Researcher: The target is an E2 ubiquitin-conjugating enzyme from Actinomycetes, or possibly one domain of it. What is the site like?

Modeller: It spans several helices and loops, with hydrophobic patches bordered by charged side chains. The structures and outcomes we discuss are all computed predictions for the interface, not measurements.

Researcher: The target sequence is MNWSAAQQIRLDTERTILARYFPQLEWHDPTDPDRTHVQGEIAANSGASYALRLDIPATYPATCPAMVVPRPAPLRDHDGRPLTEPDRTMHTLAALDDATRISHCHPARWVPSNTLYLVALKGRIWLEAYETHLRTGEPIETYLRRIPWPGAHPARPTGRPHEGEGI

The starting design, a 71-residue minibinder, is MREITLFEMLDEIQDQEFDSLEEQIEAIAEALEPLTGGGEISQEFLKNLPDNIREVLEEFRDELERVFRKR

Predicted complex (target, then binder):
């Protein structure tokens, strides 16, 4: 079974973009929607190397890719516990084949405009936060920080309360 | 003013309408400019990130600018 014509056009564009920004990531089984994945070695600032894999679902881009760390497998937290369970503070989901799974986007928030480039960028950021967690013991969420967003929306609803509360 | 995670910020940048995937990725670089450039807002934001995460953001901002500014 092959990707649809529309999916193939999208994936060809994404492959070009990934080759520019993440040349270490290689495409595997690129014509098989049941097996297509992207994998390679990501070096952290410390010099440590991690395998990072993005599993591209058959309904991509409608469905969120899974992102896992196949090596080391599993990653372990500061206390030596395996990162194999869902944990919001560590940004993990249930492991896939003992590989730690990174929660880069809640599936309900995924939209088709999201890209594999963004997923890979989040993976690199997560790995840096993971290494900081190993040094400090604080949850990974601590290092992804809640940021005041400069484009933040008004707190109020658009329907202004009026003097004319015709109730 | 809403507080969001770094991941949520990146998602919101891409949640806009763009003519191409390349414009969408370029929008990430533009949105990072106030946070990673040389301005006062960028320096205040950068001081509050762990150095290794700040360096990742700066690296990707610089790489995107290098690639897209070549046009």
């Amino acid at each position: 079974m092959n990707w649809s014509a529309a999916q193939q056009i999208r994936l060809d564009t994404e492959r070009t973009i990934l080759a520019r920004y993440f040349p270490q990531l290689e495409w595997h089984d690129p014509t098989d929607p049941d097996r297509t994945h992207v994998q390679g070695e990501i070096a952290a600032n410390s010099g440590a190397s991690y395998a990072l894999r993005l599993d591209i679902p058959a309904t991509y881009p409608a469905t969120c890719p899974a992102m896992v760390v196949p090596r080391p497998a599993p990653l372990r937290d500061h206390d030596g516990r395996p990162l194999t369970e869902p944990d919001r503070t560590m940004h993990t989901l249930a492991a896939l084949d003992d590989a730690t799974r990174i929660s880069h986007c809640h599936p309900a928030r995924w939209v088709p405009s999201n890209t594999l480039y963004l997923v890979a960028l989040k993976g690199r950021i997560w790995l840096e936060a993971y290494e900081t967690h190993l040094r400090t013991g604080e949850p990974i969420e601590t290092y992804l920080r809640r940021i005041p967003w400069p484009g933040a929306h008004p707190a109020r609803p658009t329907g202004r309360p009026h003097e004319g509360e015709g109730i | 003013m809403r507080e969001i995670t770094l991941f949520e910020m990146l998602d919101e940048i891409q949640d806009q309408e763009f003519d191409s995937l390349e414009e969408q990725i370029e929008a990430i670089a533009e949105a990072l400019e106030p946070l990673t450039g040389g301005g006062e807002i960028s320096q205040e934001f950068l001081k509050n990130l762990p150095d290794n995460i700040r360096e990742v953001l700066e690296e990707f901002r610089d790489e995107l600018e290098r690639v897209f500014r070549k046009r």

How do they meet?

Modeller: The binder's opening loop pairs its backbone with the target's I147 and W149. Its first helix lies against the target's L118, K122 and I125, its second against I17 and Y117, and its fourth runs from E128 to Y21. Each mutant is compared with the working design, the best so far.

Researcher: What does I41Y do, in the binder's third helix?

Modeller: It gives a large predicted gain and becomes the working design. Isoleucine had no steady contact, whereas tyrosine rests against the target's P150 and G151, plausibly because proline and glycine offer a good surface for a flat ring. The pose also shifts, moving the backbone pairing with the target's W149 from binder R2 to I4, so the benefit may be partly indirect.

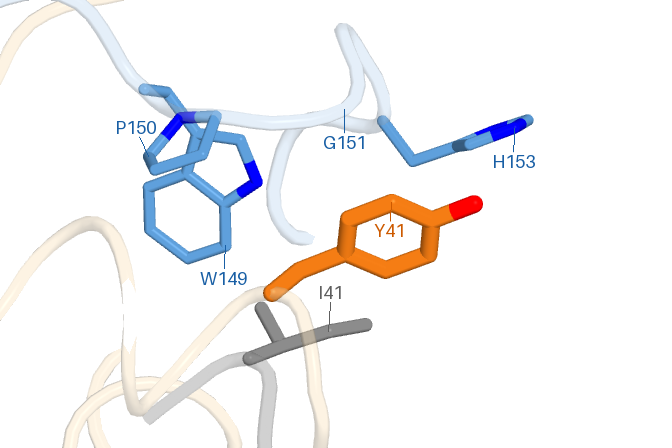
I41Y near the target's P150 and G151, with the old side chain gray, the new one orange and target residues blue. Each close-up shows one of several predicted models, with close polar atoms joined by dashes; only those that persist from model to model count as bonds in the text.

Researcher: And F7W, N48R and V56T together?

Modeller: They come out ahead in the prediction and are carried forward. Tryptophan keeps phenylalanine's contacts with the target's K122, I125, L144 and R145, including a backbone hydrogen bond to L144. R48 meets the target's I147 more fully, and threonine's hydroxyl allows hydrogen bonds to the target's N45 and R124. Binder E8 also gains a salt bridge to R145. No single substitution can take the credit.

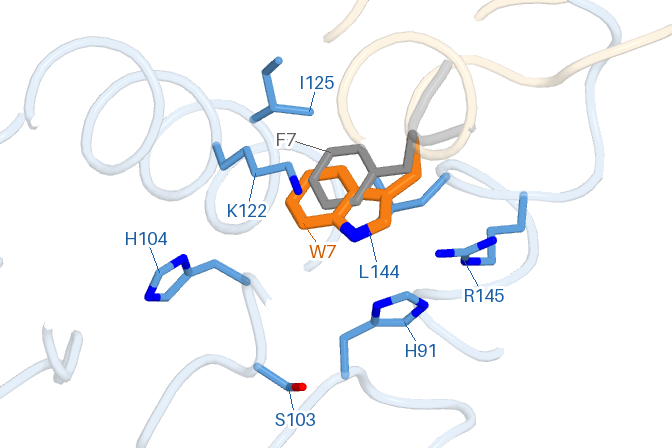
F7W among the target's K122, I125, L144 and R145.

Researcher: What about E3W, L10I and E63V?

Modeller: That is a large predicted loss. W3 spreads over the target's P148 to P150, and I10 adds the target's L118 to its K122 contact. But V63 leaves the target's Y21, and binder W7 loses its backbone bond to L144. The extra hydrophobic contact apparently fails to compensate.

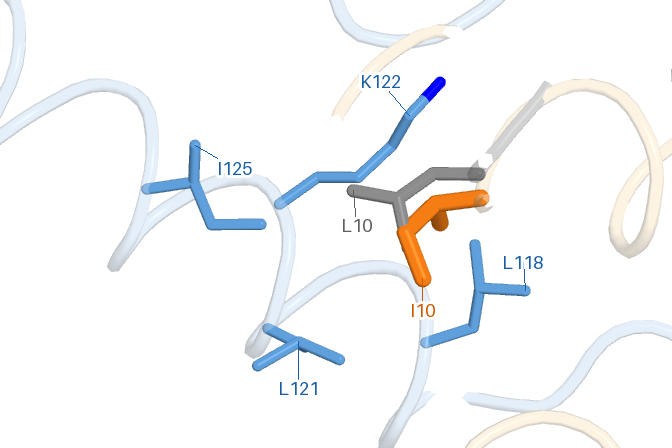
L10I beside the target's L118 and K122.

Researcher: How do D11E, Q14E and E17P fare?

Modeller: The prediction is about level, so the working design stays. E11 keeps a salt bridge to the target's R145 but drops the one to K122, which E14 now supplies. Proline gives up glutamate's bonds to the target's R160 and H162, so those may be dispensable, or offset here.

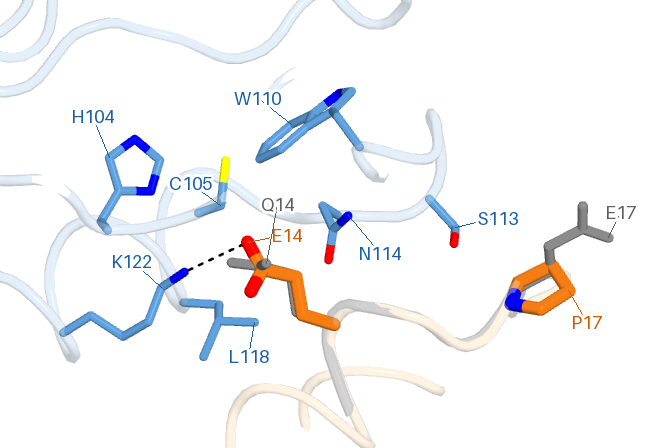
Q14E and E17P near the target's C105, S113, N114 and K122.

Researcher: Suppose the mutant carries E3M, L6I and I53N.

Modeller: It falls far behind in the prediction. M3 and I6 retain the target's P148 and W149, respectively, but N53 abandons the target's E128, A129 and Y143, and the pose shifts. A polar amide probably suits that patch less than isoleucine, though the substitution is not isolated.

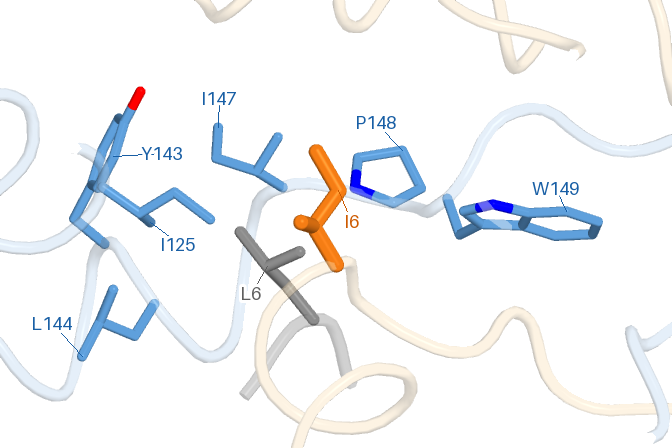
L6I near the target's I147 and W149.

Researcher: What about just E17D, in the loop after the first helix?

Modeller: Predicted binding is essentially unchanged, and it is not adopted. The shorter aspartate still touches the target's V111 but loses the bonds to R160 and H162, suggesting that they contribute little.

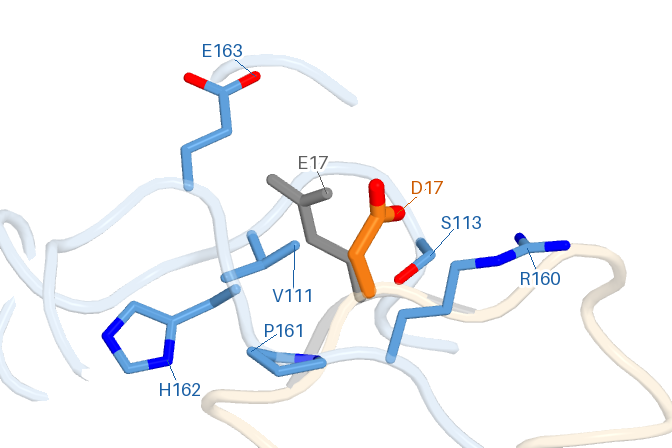
E17D with the target's V111, R160 and H162.

Researcher: What happens with T5E, E55W and L57M?

Modeller: They are predicted to impair binding severely. In the opening loop, threonine hydrogen-bonded to the target's L144 backbone and touched R145 to I147, while glutamate retains only R145. W55 trades a hydrogen bond to the target's N45 for simple contact, and M57 keeps the target's W149 but loses I125. Binder E8 and D11 also lose their bridges to R145, leaving several possible causes.

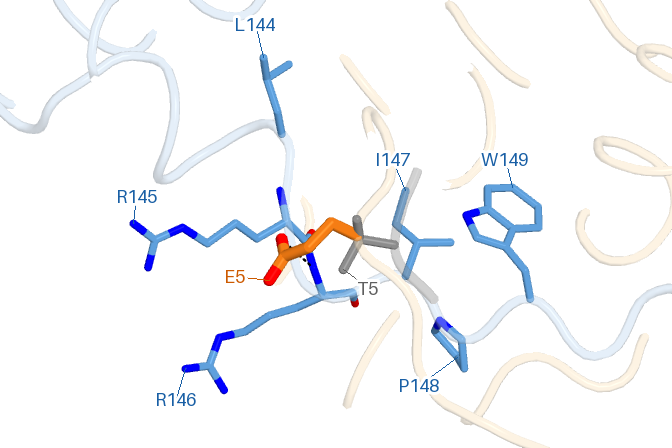
T5E along the target's L144 to I147.

Researcher: And E3R, L6A and L21Q?

Modeller: This mutant comes out behind in the prediction. R3 leaves the target's P148, and the small A6 no longer reaches the target's W149. In the second helix, glutamine keeps the target's R10, T13 and T115 but loses E14 and I17. Reduced hydrophobic coverage is a reasonable explanation.

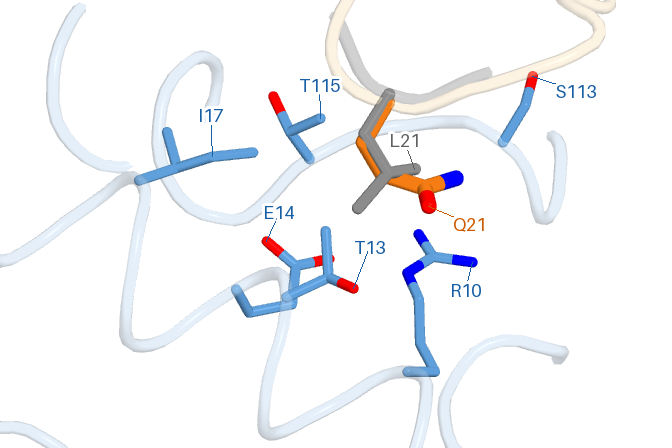
L21Q near the target's R10, T13, I17 and T115.

Researcher: How about E3Y, L32K and F60Y?

Modeller: The predicted loss is large. The pose shifts, Y3 only grazes the target's I147, and K32 gives up leucine's contact with the target's W149. Y60 loses phenylalanine's place against the target's F22, L121 and R124. A charge or hydroxyl may be unwelcome on these largely hydrophobic surfaces.

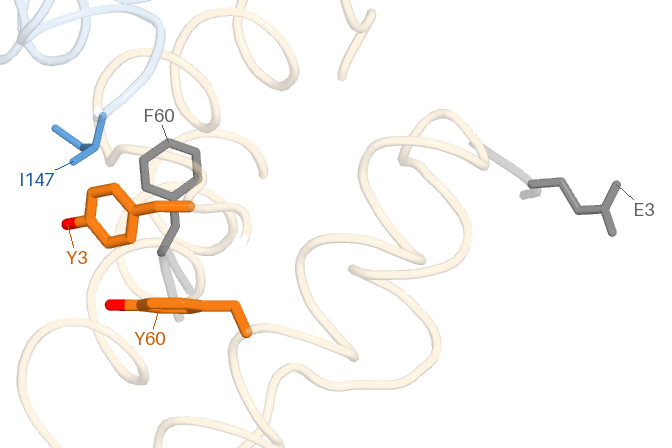
F60Y and E3Y with the target's I147, the old binder laid onto the new pose.

Researcher: What does L57H do alone, in the fourth helix?

Modeller: It lands far behind in the prediction. Leucine touched the target's I125 and W149, while histidine hydrogen-bonds to the target's Y21 in a shifted pose. Binder L6 also loses W149, and W7 its backbone bond to L144. I infer that a polar ring fits this hydrophobic spot poorly.

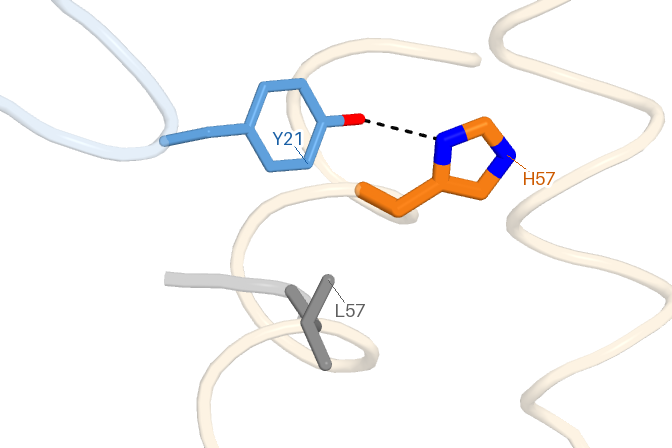
L57H with the target's Y21, the old binder laid onto the new pose.

Researcher: What of E3Y, D62N and V67E?

Modeller: They are predicted to improve binding, and this becomes the working design. Y3 keeps the contact with the target's P148, and position 62 has no steady contact either way. E67 adds the target's R20 to valine's contact with Y21. An acid near arginine may help, although no salt bridge appears and binder R71 now brings a like charge close to R20. Their separate shares are unknown.

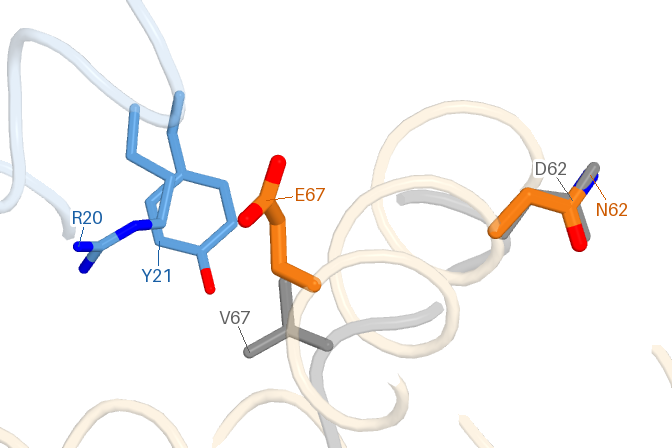
V67E and D62N with the target's R20 and Y21.

Researcher: And E8L, in the first helix?

Modeller: It brings a large predicted loss. Leucine cannot form glutamate's salt bridge to the target's R145, the pose shifts, and binder I4 and W7 lose their backbone bonds to W149 and L144. That bridge also vanished in the level mutant containing D11E, so the wider rearrangement may matter more.

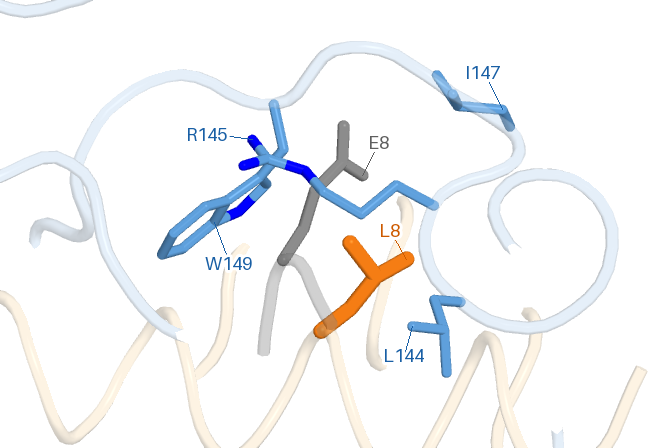
E8L near the target's L144, R145 and I147.

Researcher: What about S42A, in the third helix?

Modeller: It is predicted to impair binding sharply. Serine sat against the target's P150, which alanine only brushes, and binder W7 loses its hold on the target's L144 backbone and R145. The local contacts do not explain why removing a hydroxyl costs so much.

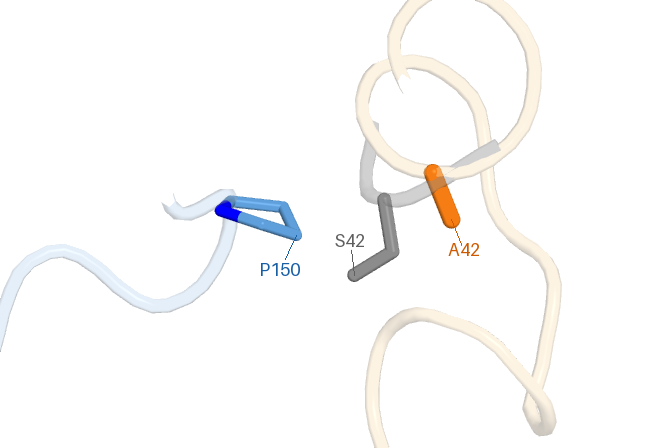
S42A with the target's P150, the old binder laid onto the new pose.

Researcher: How do L21P, A31F and E67M compare?

Modeller: They come out behind in the prediction. P21 keeps only the target's R10 and T13, losing E14, I17 and T115. F31 reaches the target's W149, but binder L32 loses it, so the ring may just replace an existing contact. M67 leaves the target's R20 and Y21.

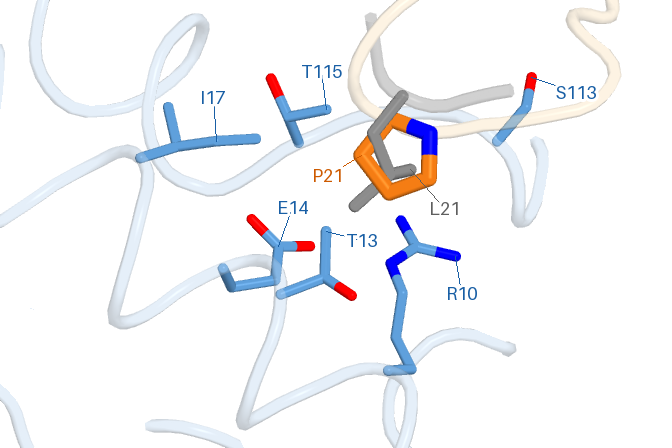
L21P near the target's R10, T13 and I17.

Researcher: And T5S, I53L and R66E?

Modeller: The result is a predicted loss. Serine preserves the hydrogen bond to the target's L144 but, lacking threonine's methyl, loses R146 and I147. L53 keeps isoleucine's partners, and position 66 makes no steady contact before or after. That points tentatively to T5S, though altered shape or charge elsewhere could contribute.

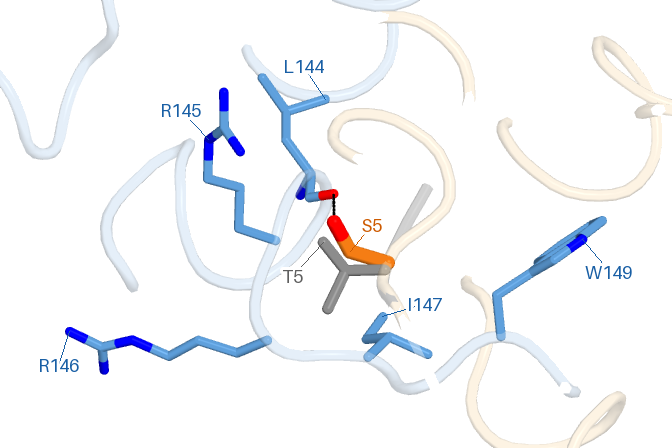
T5S along the target's L144 to I147.

Researcher: What does Q14E do by itself?

Modeller: The prediction hardly moves, and Q14 stays. Its hydrogen bond to the target's K122 becomes a salt bridge, while contacts with C105 and L118 persist. Amide and acid seem to serve about equally.

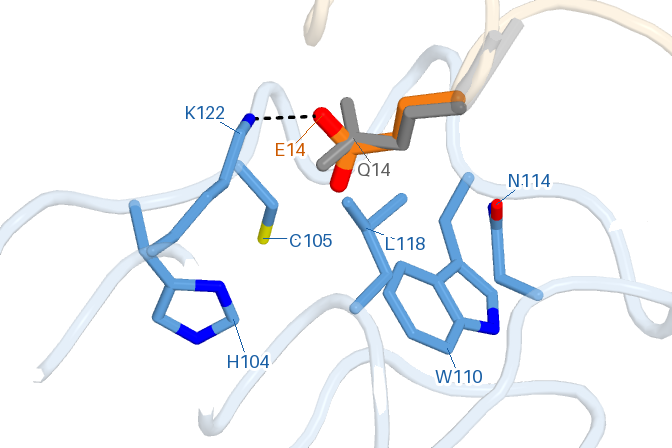
Q14E among the target's C105, N114, L118 and K122.

Researcher: And D11E by itself?

Modeller: It is about even in the prediction, so D11 stays. The longer acid keeps the bridge to the target's R145 but loses K122, and binder E8 loses its own bridge to R145. This charged network appears to tolerate some rearrangement.

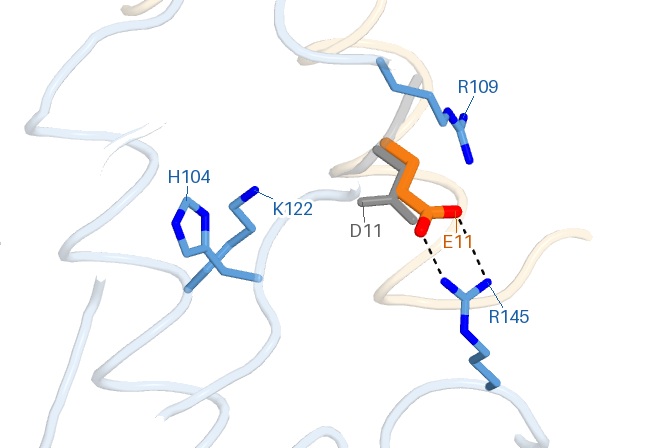
D11E near the target's K122 and R145.

Researcher: Which design is best overall?

Modeller: The one carrying E3Y, F7W, I41Y, N48R, V56T, D62N and V67E. It comes out far ahead of the start in the prediction, with a confidently modelled interface, although Y41 and R48 show no steady target contact in that structure.

Its sequence is MRYITLWEMLDEIQDQEFDSLEEQIEAIAEALEPLTGGGEYSQEFLKRLPDNIRETLEEFRNELEREFRKR

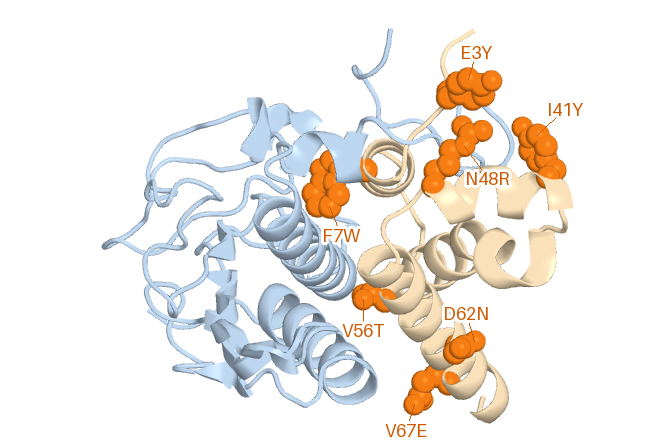
The final complex, with the target pale blue, the binder pale orange and side chains that differ from the start as orange spheres.

Researcher: So what does this target want from a binder?

Modeller: The predictions favor hydrophobic side chains around the target's W149, supplied by binder L6, M9, L32, F45 and L57. Binder I4, T5 and W7 hold the backbone of that same target loop, and W7's bond to L144 disappears in many of the losing mutants. The single substitutions support tyrosine at binder position 41, serine at 42, leucine at 57 and glutamate at 8.

With less certainty, because they changed in groups, the predictions favor an aromatic at binder position 7, threonine at 5 and 56, hydrophobic residues at 21, 53 and 60, and glutamate at 67 near the target's R20. Binder positions 11, 14 and 17 tolerate conservative swaps. They argue against putting polar groups into the hydrophobic contacts, trimming side chains that fit closely, or adding hydrophobic surface at the expense of the backbone pairing.